# Fitting a nanobody to a cyanobacterial translation initiation factor

How can a binder cover exposed hydrocarbon without burying the polar groups around it? That is the problem posed by this translation initiation factor from Cyanophyceae, whose site mixes nonpolar helix faces with glutamines, lysines and backbone polar groups. Every structure here is predicted, and every judgment of binding is computed rather than measured.

Target sequence: MTKNRVVYREFGAPDEDDQTQNEVELPPHQQNVRIQVTRRGRGGKTVTEVTGFQTTTEVLAKLTKQLKNQCGAGGTAKEQAIEIQGDCSQKILQFLVGLGYKAKISGK

Starting nanobody: QVQLVESGGGLVQPRGSLRLSCAASGFTSPILRLSWYRQAPGKEREMVSTINTVVGYTNYSDSVKGRFTISRDNAKNTVYLHMNSLKPEDTAVYYCNAKLLDSSPWGQGTQVTVSS

A model of the two together, with the target as the first chain:
Amino acid sequence: MTKNRVVYREFGAPDEDDQTQNEVELPPHQQNVRIQVTRRGRGGKTVTEVTGFQTTTEVLAKLTKQLKNQCGAGGTAKEQAIEIQGDCSQKILQFLVGLGYKAKISGK
Amino acid sequence: QVQLVESGGGLVQPRGSLRLSCAASGFTSPILRLSWYRQAPGKEREMVSTINTVVGYTNYSDSVKGRFTISRDNAKNTVYLHMNSLKPEDTAVYYCNAKLLDSSPWGQGTQVTVSS
Repeated sequence: MTKNRVVYREFGAPDEDDQTQNEVELPPHQQNVRIQVTRRGRGGKTVTEVTGFQTTTEVLAKLTKQLKNQCGAGGTAKEQAIEIQGDCSQKILQFLVGLGYKAKISGK
Repeated sequence: QVQLVESGGGLVQPRGSLRLSCAASGFTSPILRLSWYRQAPGKEREMVSTINTVVGYTNYSDSVKGRFTISRDNAKNTVYLHMNSLKPEDTAVYYCNAKLLDSSPWGQGTQVTVSS
């Protein structure tokens, strides 16, 4: 949805405004985040999926880095979701609640 | 262990400004939120402002919204409370609080007095 008015620039308009105006970001306490341990693929690898974010790509990347560090595991950000290798649901819950998110482990 | 040291309190005239500082040290786990609380004599300690250290989200109580600004200096591990348009009812001991993964230490407080 970014940059639909691409053909012209207003003189004096800063480029940084376009980057901040087009990204969705809700306060953490308004984001109902779900944490679910699943098995993926044919190998049955255990992963912890964290979904329900309504935030920017930049924030999601920061969260992913911190969760990988807390869990001592690999992981990646996806669209409004984070995937961490292994079962790290309890640490992820503590971390996100500590940051102010409404986080829950699914299946409880 | 984590230590939080507040500074910058003092006596100030109504409609004046003051900047409080809270320096954090000794932490071995990440600090997730930094907050300012205040307690006036005979009253319960109340939240003033909080900042999320990972995502940067800030929040303010209704009584200070638009007058106070919380900010953080990552290079110094310090959080600030910029207080503008001060009123006598802002008189209180101001406390810094950190939320870590496993604990929530408090500072010892700094007195702010707004003369009437």

Numbering is sequential along each chain, with no antibody scheme. In the starting model, the binder's CDR1 (L32, R33) meets the target helix carrying F95, G98 and L99. CDR2 (N52, V54, V55, Y57) spans target L99, the V59 to Q66 helix and P27 to H29. CDR3 (K99, L101) lies against target Q94, F95 and G98.

Mutations are always in the binder, and each mutant is compared with the parent, the best design so far.

## 1. L32E

As a result of L32E, predicted affinity decreases sharply. The leucine rests on target F95, G98 and L99, whereas the mutant has no reliable placement. Burying a carboxylate on this nonpolar patch probably costs too much desolvation.

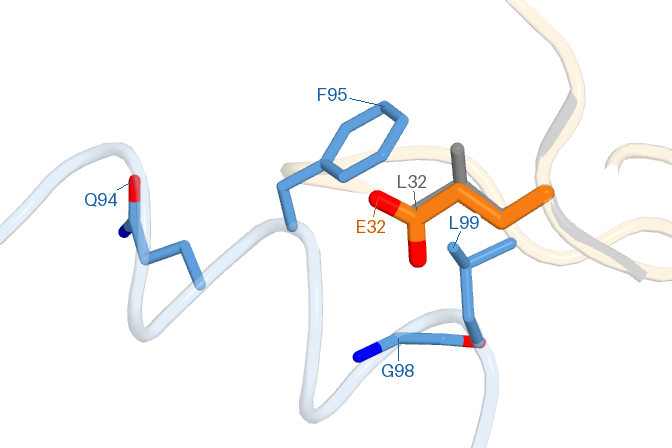
L32E is overlaid on the parent's pose by target F95, G98 and L99, with the old side chain gray, the new orange and target residues blue. Only one of the repeated predictions is pictured each time, with dashes for its possible hydrogen bonds; a bond that most other predictions lack is treated as absent in the text.

## 2. Y57M

Modelling Y57M suggests poorer binding. Tyrosine lies against target P27, P28 and H29, and with methionine the pose becomes uncertain. Aromatic faces stack well on proline rings, which a flexible chain may struggle to imitate.

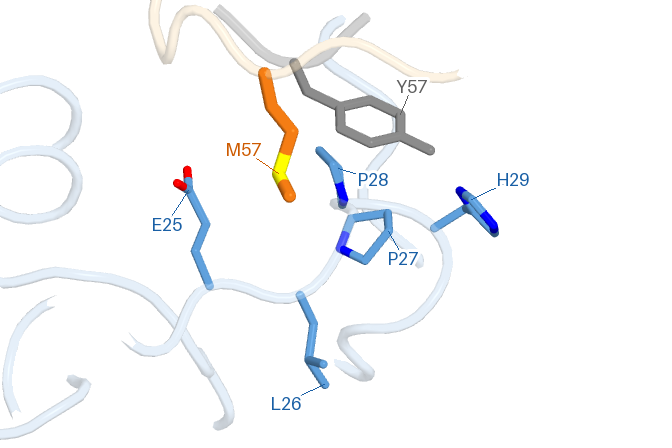
Y57M is shown beside target P27, P28 and H29.

## 3. P30I + Y57R

With P30I + Y57R, the predicted complex seems far more loosely bound. Binder P30 only grazes target Q70, while Y57 covers the target prolines. The mutant yields no dependable pose. Losing the ring may matter, but the two mutations cannot be separated here.

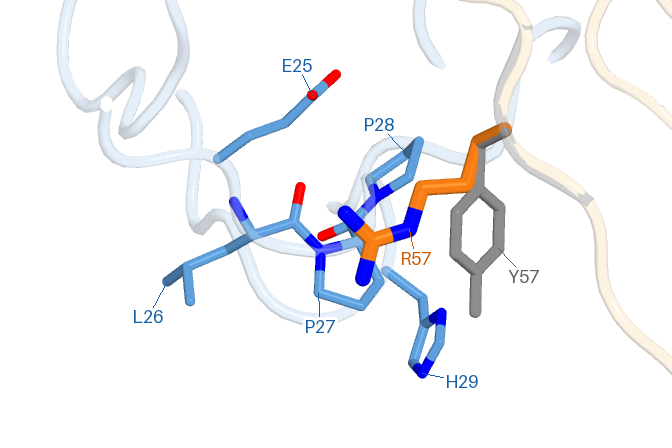
Y57R is overlaid on the parent's pose near target P27, P28 and H29.

## 4. L101D

L101D brings a large drop in predicted affinity. Leucine contacts target Q94 and F95, but the aspartate mutant cannot be placed with confidence. A short, charged side chain is presumably poor cover for this surface.

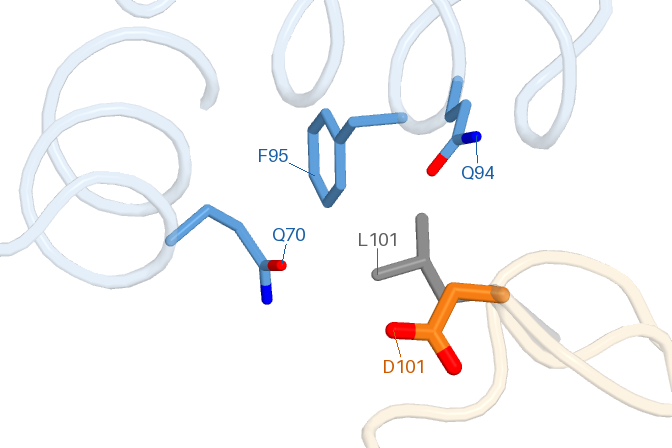
L101D appears with target Q70, Q94 and F95.

## 5. N52D + V54I

Modelling N52D + V54I points to weaker binding. Binder N52 hydrogen-bonds to the backbone of target L99, while D52 only brushes that residue. I54 keeps target Q66 and L99 and adds K62, but binder V55 loses target L63. Aspartate lacks asparagine's amide donor, a plausible cause, although the extra bulk at 54 could contribute.

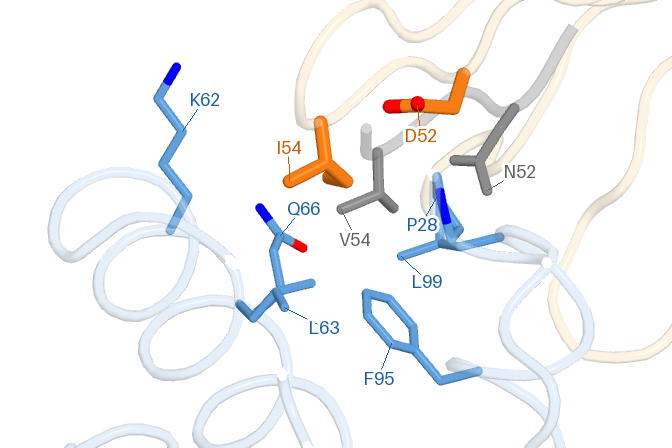
N52D and V54I are shown among target K62, L63, Q66 and L99.

## 6. L32V + Y57F

With L32V + Y57F, the modelled complex seems much looser, and its pose is unresolved. Valine shortens the side chain facing target F95, G98 and L99, and phenylalanine removes the hydroxyl from the ring beside the target prolines. Either could be responsible.

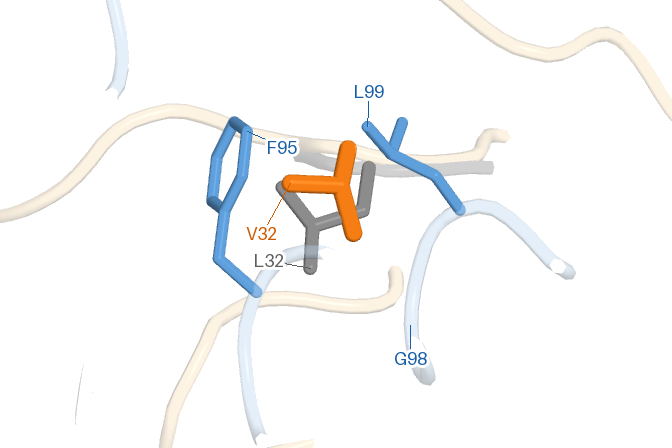
L32V is shown facing target F95, G98 and L99.

## 7. Y57W + K99Y

After Y57W + K99Y, predicted affinity holds roughly steady. Tryptophan keeps target P27 and P28 but loses H29, and tyrosine meets target G98 as lysine does. Binder R33 slips off target L99. Another large aromatic seems acceptable at 57, though the mutations could offset each other. The parent stays.

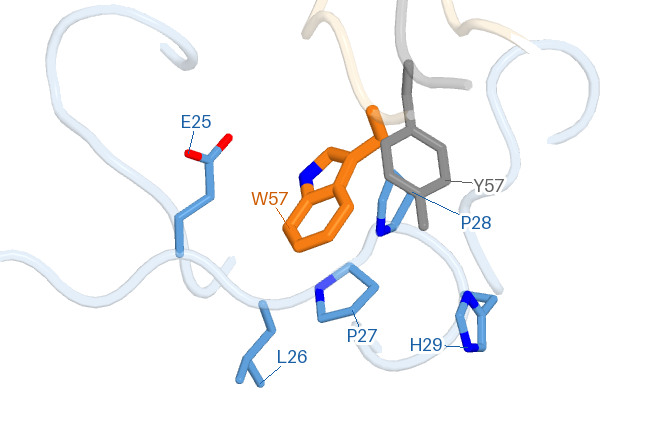
Y57W appears beside target P27, P28 and H29.

## 8. Y57L

Modelling Y57L suggests much poorer binding. No trustworthy pose replaces tyrosine's fit on target P27, P28 and H29. Leucine and methionine are both nonpolar, so the prolines appear to need a broad, flat face as well as hydrophobicity.

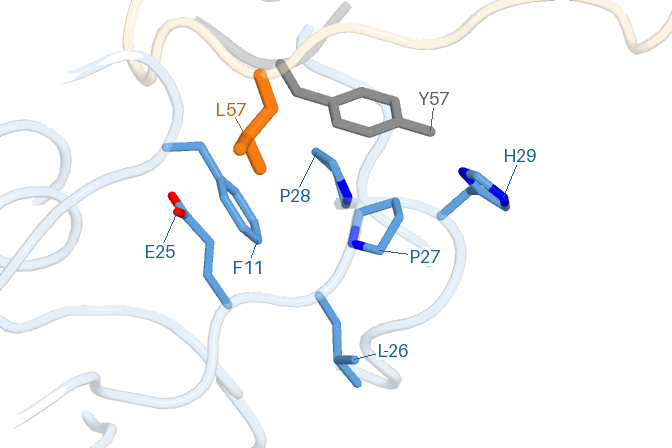
Y57L is shown near target P27, P28 and H29.

## 9. R33Y + L101M

With R33Y + L101M, the predicted complex seems more loosely bound. In the parent, R33 hydrogen-bonds to the target's G98 backbone and touches its L99, while L101 covers target Q94 and F95. The mutant's placement is uncertain, so contacts cannot tell us which mutation matters.

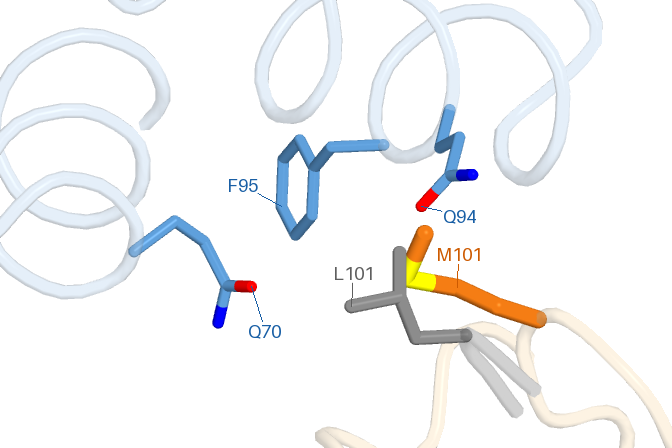
L101M appears with target Q70, Q94 and F95.

## 10. P30N + R33E

As a result of P30N + R33E, computed affinity falls steeply, and no convincing pose emerges. Asparagine replaces a proline with little target contact, while glutamate reverses the charge beside target G98. Carbonyls at a helix end could repel an acid, but the change at 30 confounds that reading.

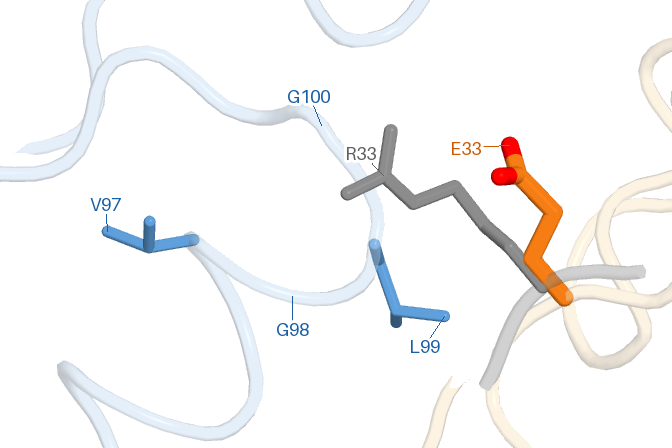
R33E is shown by target V97, G98, L99 and G100.

## 11. L32I

Modelling L32I indicates weaker binding. Leucine's fit on target F95, G98 and L99 gives way to an uncertain pose. Isoleucine is the same size but branches nearer the backbone, so shape probably matters here.

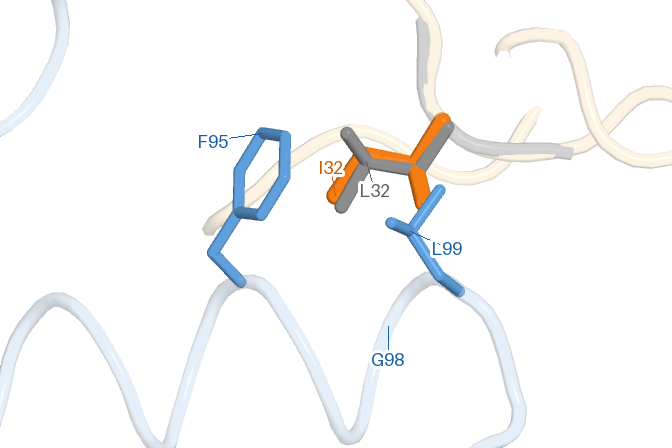
L32I is overlaid on the parent's pose against target F95, G98 and L99.

## 12. L101M

With L101M, the predicted complex seems more tightly bound. Leucine contacts target Q94 and F95, whereas methionine contacts K91 and Q94. Its longer, flexible chain may follow the helix better. This mutant becomes the parent, and its result implicates R33Y in mutant 9.

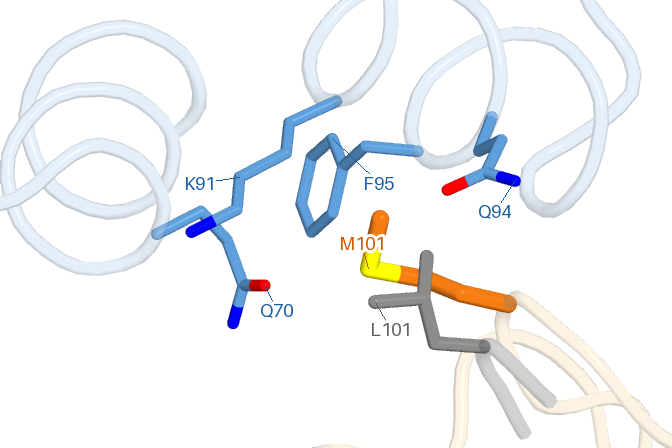
L101M is shown among target K91, Q94 and F95.

## 13. D102Q

After D102Q, predicted affinity is about the same. Aspartate has no persistent target contact in this parent, and glutamine only skims target Q94, so little is gained or lost. D102 stays.

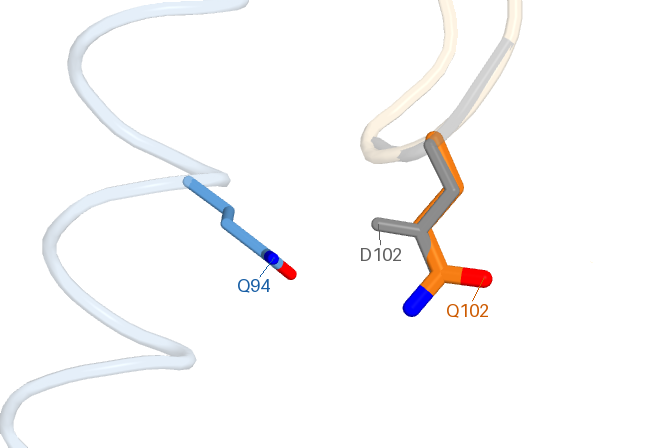
D102Q appears beside target Q94.

## 14. P30I + R33I

Modelling P30I + R33I suggests better binding. Where proline grazes target Q70, I30 settles onto target Q66 and F95. I33 gives up arginine's hydrogen bond and barely reaches target G98. Binder M101 loses target K91 but gains a hydrogen bond from its own backbone to target Q94. New nonpolar burial may outweigh the lost bond, though neither mutation is tested alone. Both enter the parent.

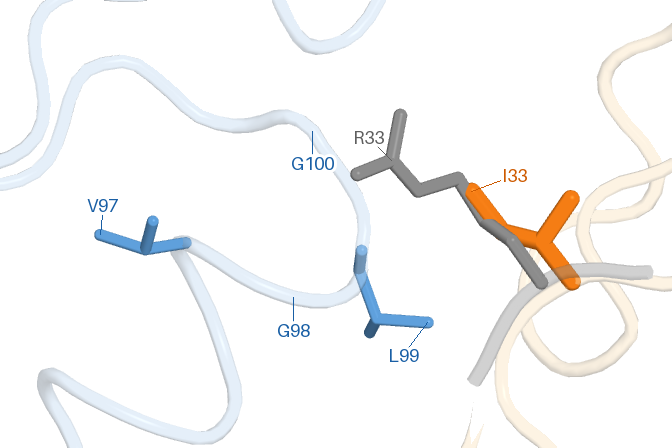
R33I is shown by target V97, G98, L99 and G100.

## 15. L32I + N52T

With L32I + N52T, the modelled complex seems far looser and has no reliable pose. The mutations alter both the packing on target F95, G98 and L99 and the side chain bonded to that L99 backbone. L32I is already unfavorable alone, but threonine's share is unclear from this pair.

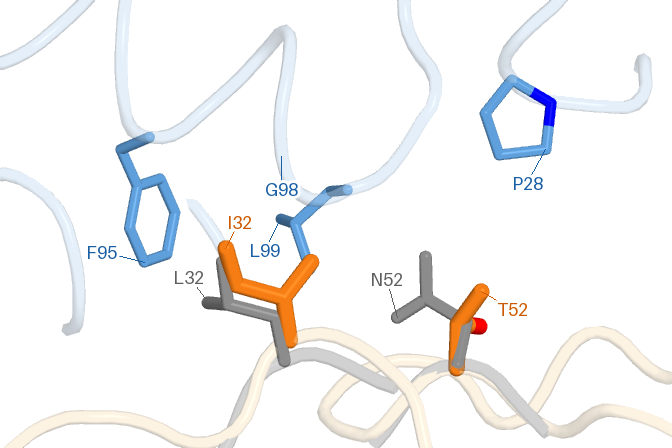
L32I and N52T are overlaid on the parent's pose near target F95, G98 and L99.

## 16. I33R + M101L

As a result of I33R + M101L, predicted affinity decreases. Arginine recovers its bond to the target's G98 backbone and packs against G98 and L99, and binder N52 regains packing on target L99. Leucine still covers target Q94 and F95 but lacks M101's backbone bond to Q94. The restored contacts do not explain the decline, although it agrees with the earlier preference for methionine.

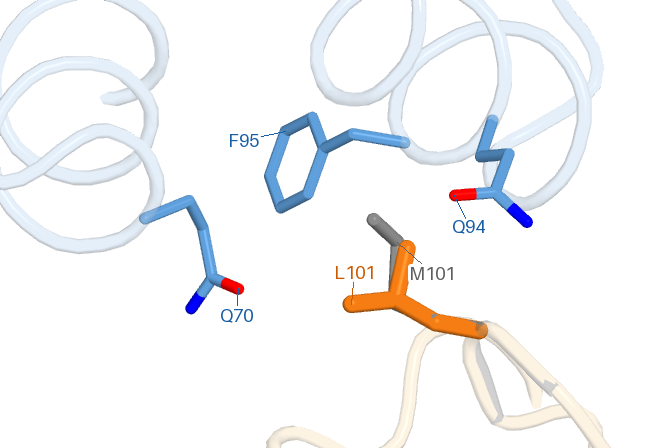
M101L is shown by target Q94 and F95, with the parent overlaid on the mutant's pose.

## 17. N52T

Modelling N52T suggests much weaker binding. Threonine touches target L99 but loses asparagine's hydrogen bond to its backbone. Binder V54 gains target L63, while binder K99 loses target G98. As with aspartate, the likely problem is the missing amide, for which packing does not seem to compensate.

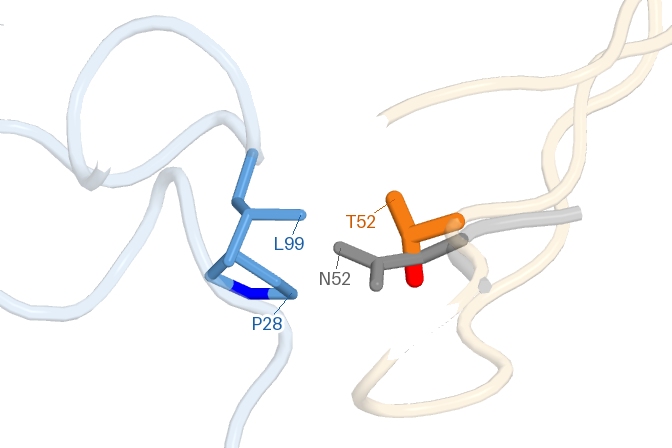
N52T appears with target P28 and L99.

## 18. L32S + N52A

With L32S + N52A, the predicted complex seems much more loosely bound, and its pose is undetermined. Serine withdraws nonpolar cover from target F95, G98 and L99, and alanine has no side-chain donor for the target backbone. Both losses probably contribute.

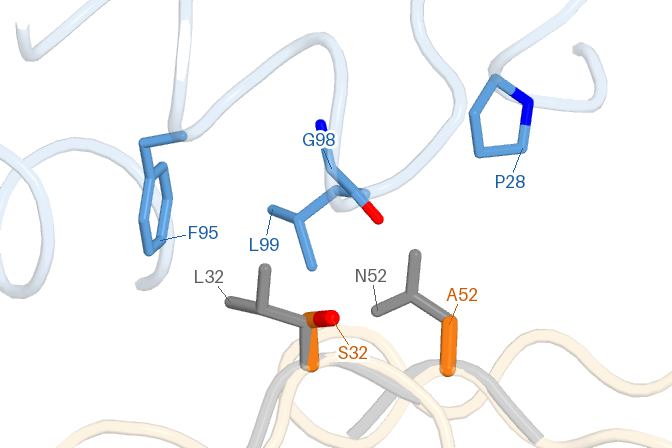
L32S and N52A are overlaid on the parent's pose near target F95, G98 and L99.

## The resulting design

The best design is mutant 14, carrying P30I + R33I + L101M. Its predicted binding is far better than the start's, with moderate confidence in the interface.

Final sequence: QVQLVESGGGLVQPRGSLRLSCAASGFTSIILILSWYRQAPGKEREMVSTINTVVGYTNYSDSVKGRFTISRDNAKNTVYLHMNSLKPEDTAVYYCNAKLMDSSPWGQGTQVTVSS

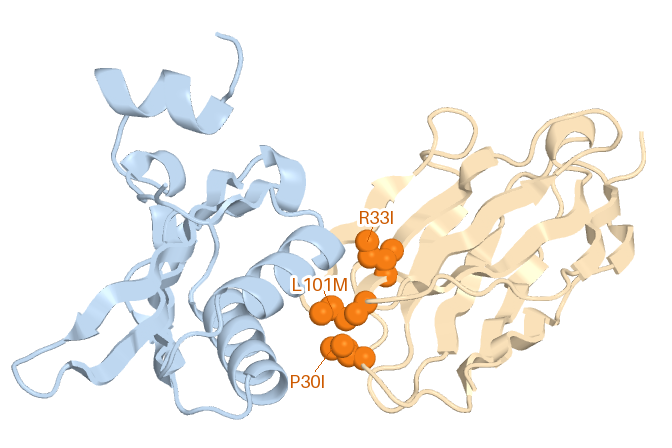
The final complex shows the target pale blue, the binder pale orange and the side chains that differ from the start as orange spheres.

## What this target wants

The predictions favor leucine at binder position 32 over target F95, G98 and L99, asparagine at 52 bonding to that L99 backbone, and a large aromatic at 57 on target P27 and P28. Methionine is preferred at 101, along target Q94 and F95. Isoleucines at 30 and 33 are favored as a pair, with I30 making the closer contact.

In the final model, binder V54 and V55 add nonpolar packing on the target's V59 to Q66 helix. Binder K99 hydrogen-bonds to the target's G98 backbone, and binder D102 to target Q94, though neither bond is shown to be essential.

The predictions argue against acids at 32 or 101, branching near the backbone at 32, nonaromatic chains at 57, and giving up the amide at 52.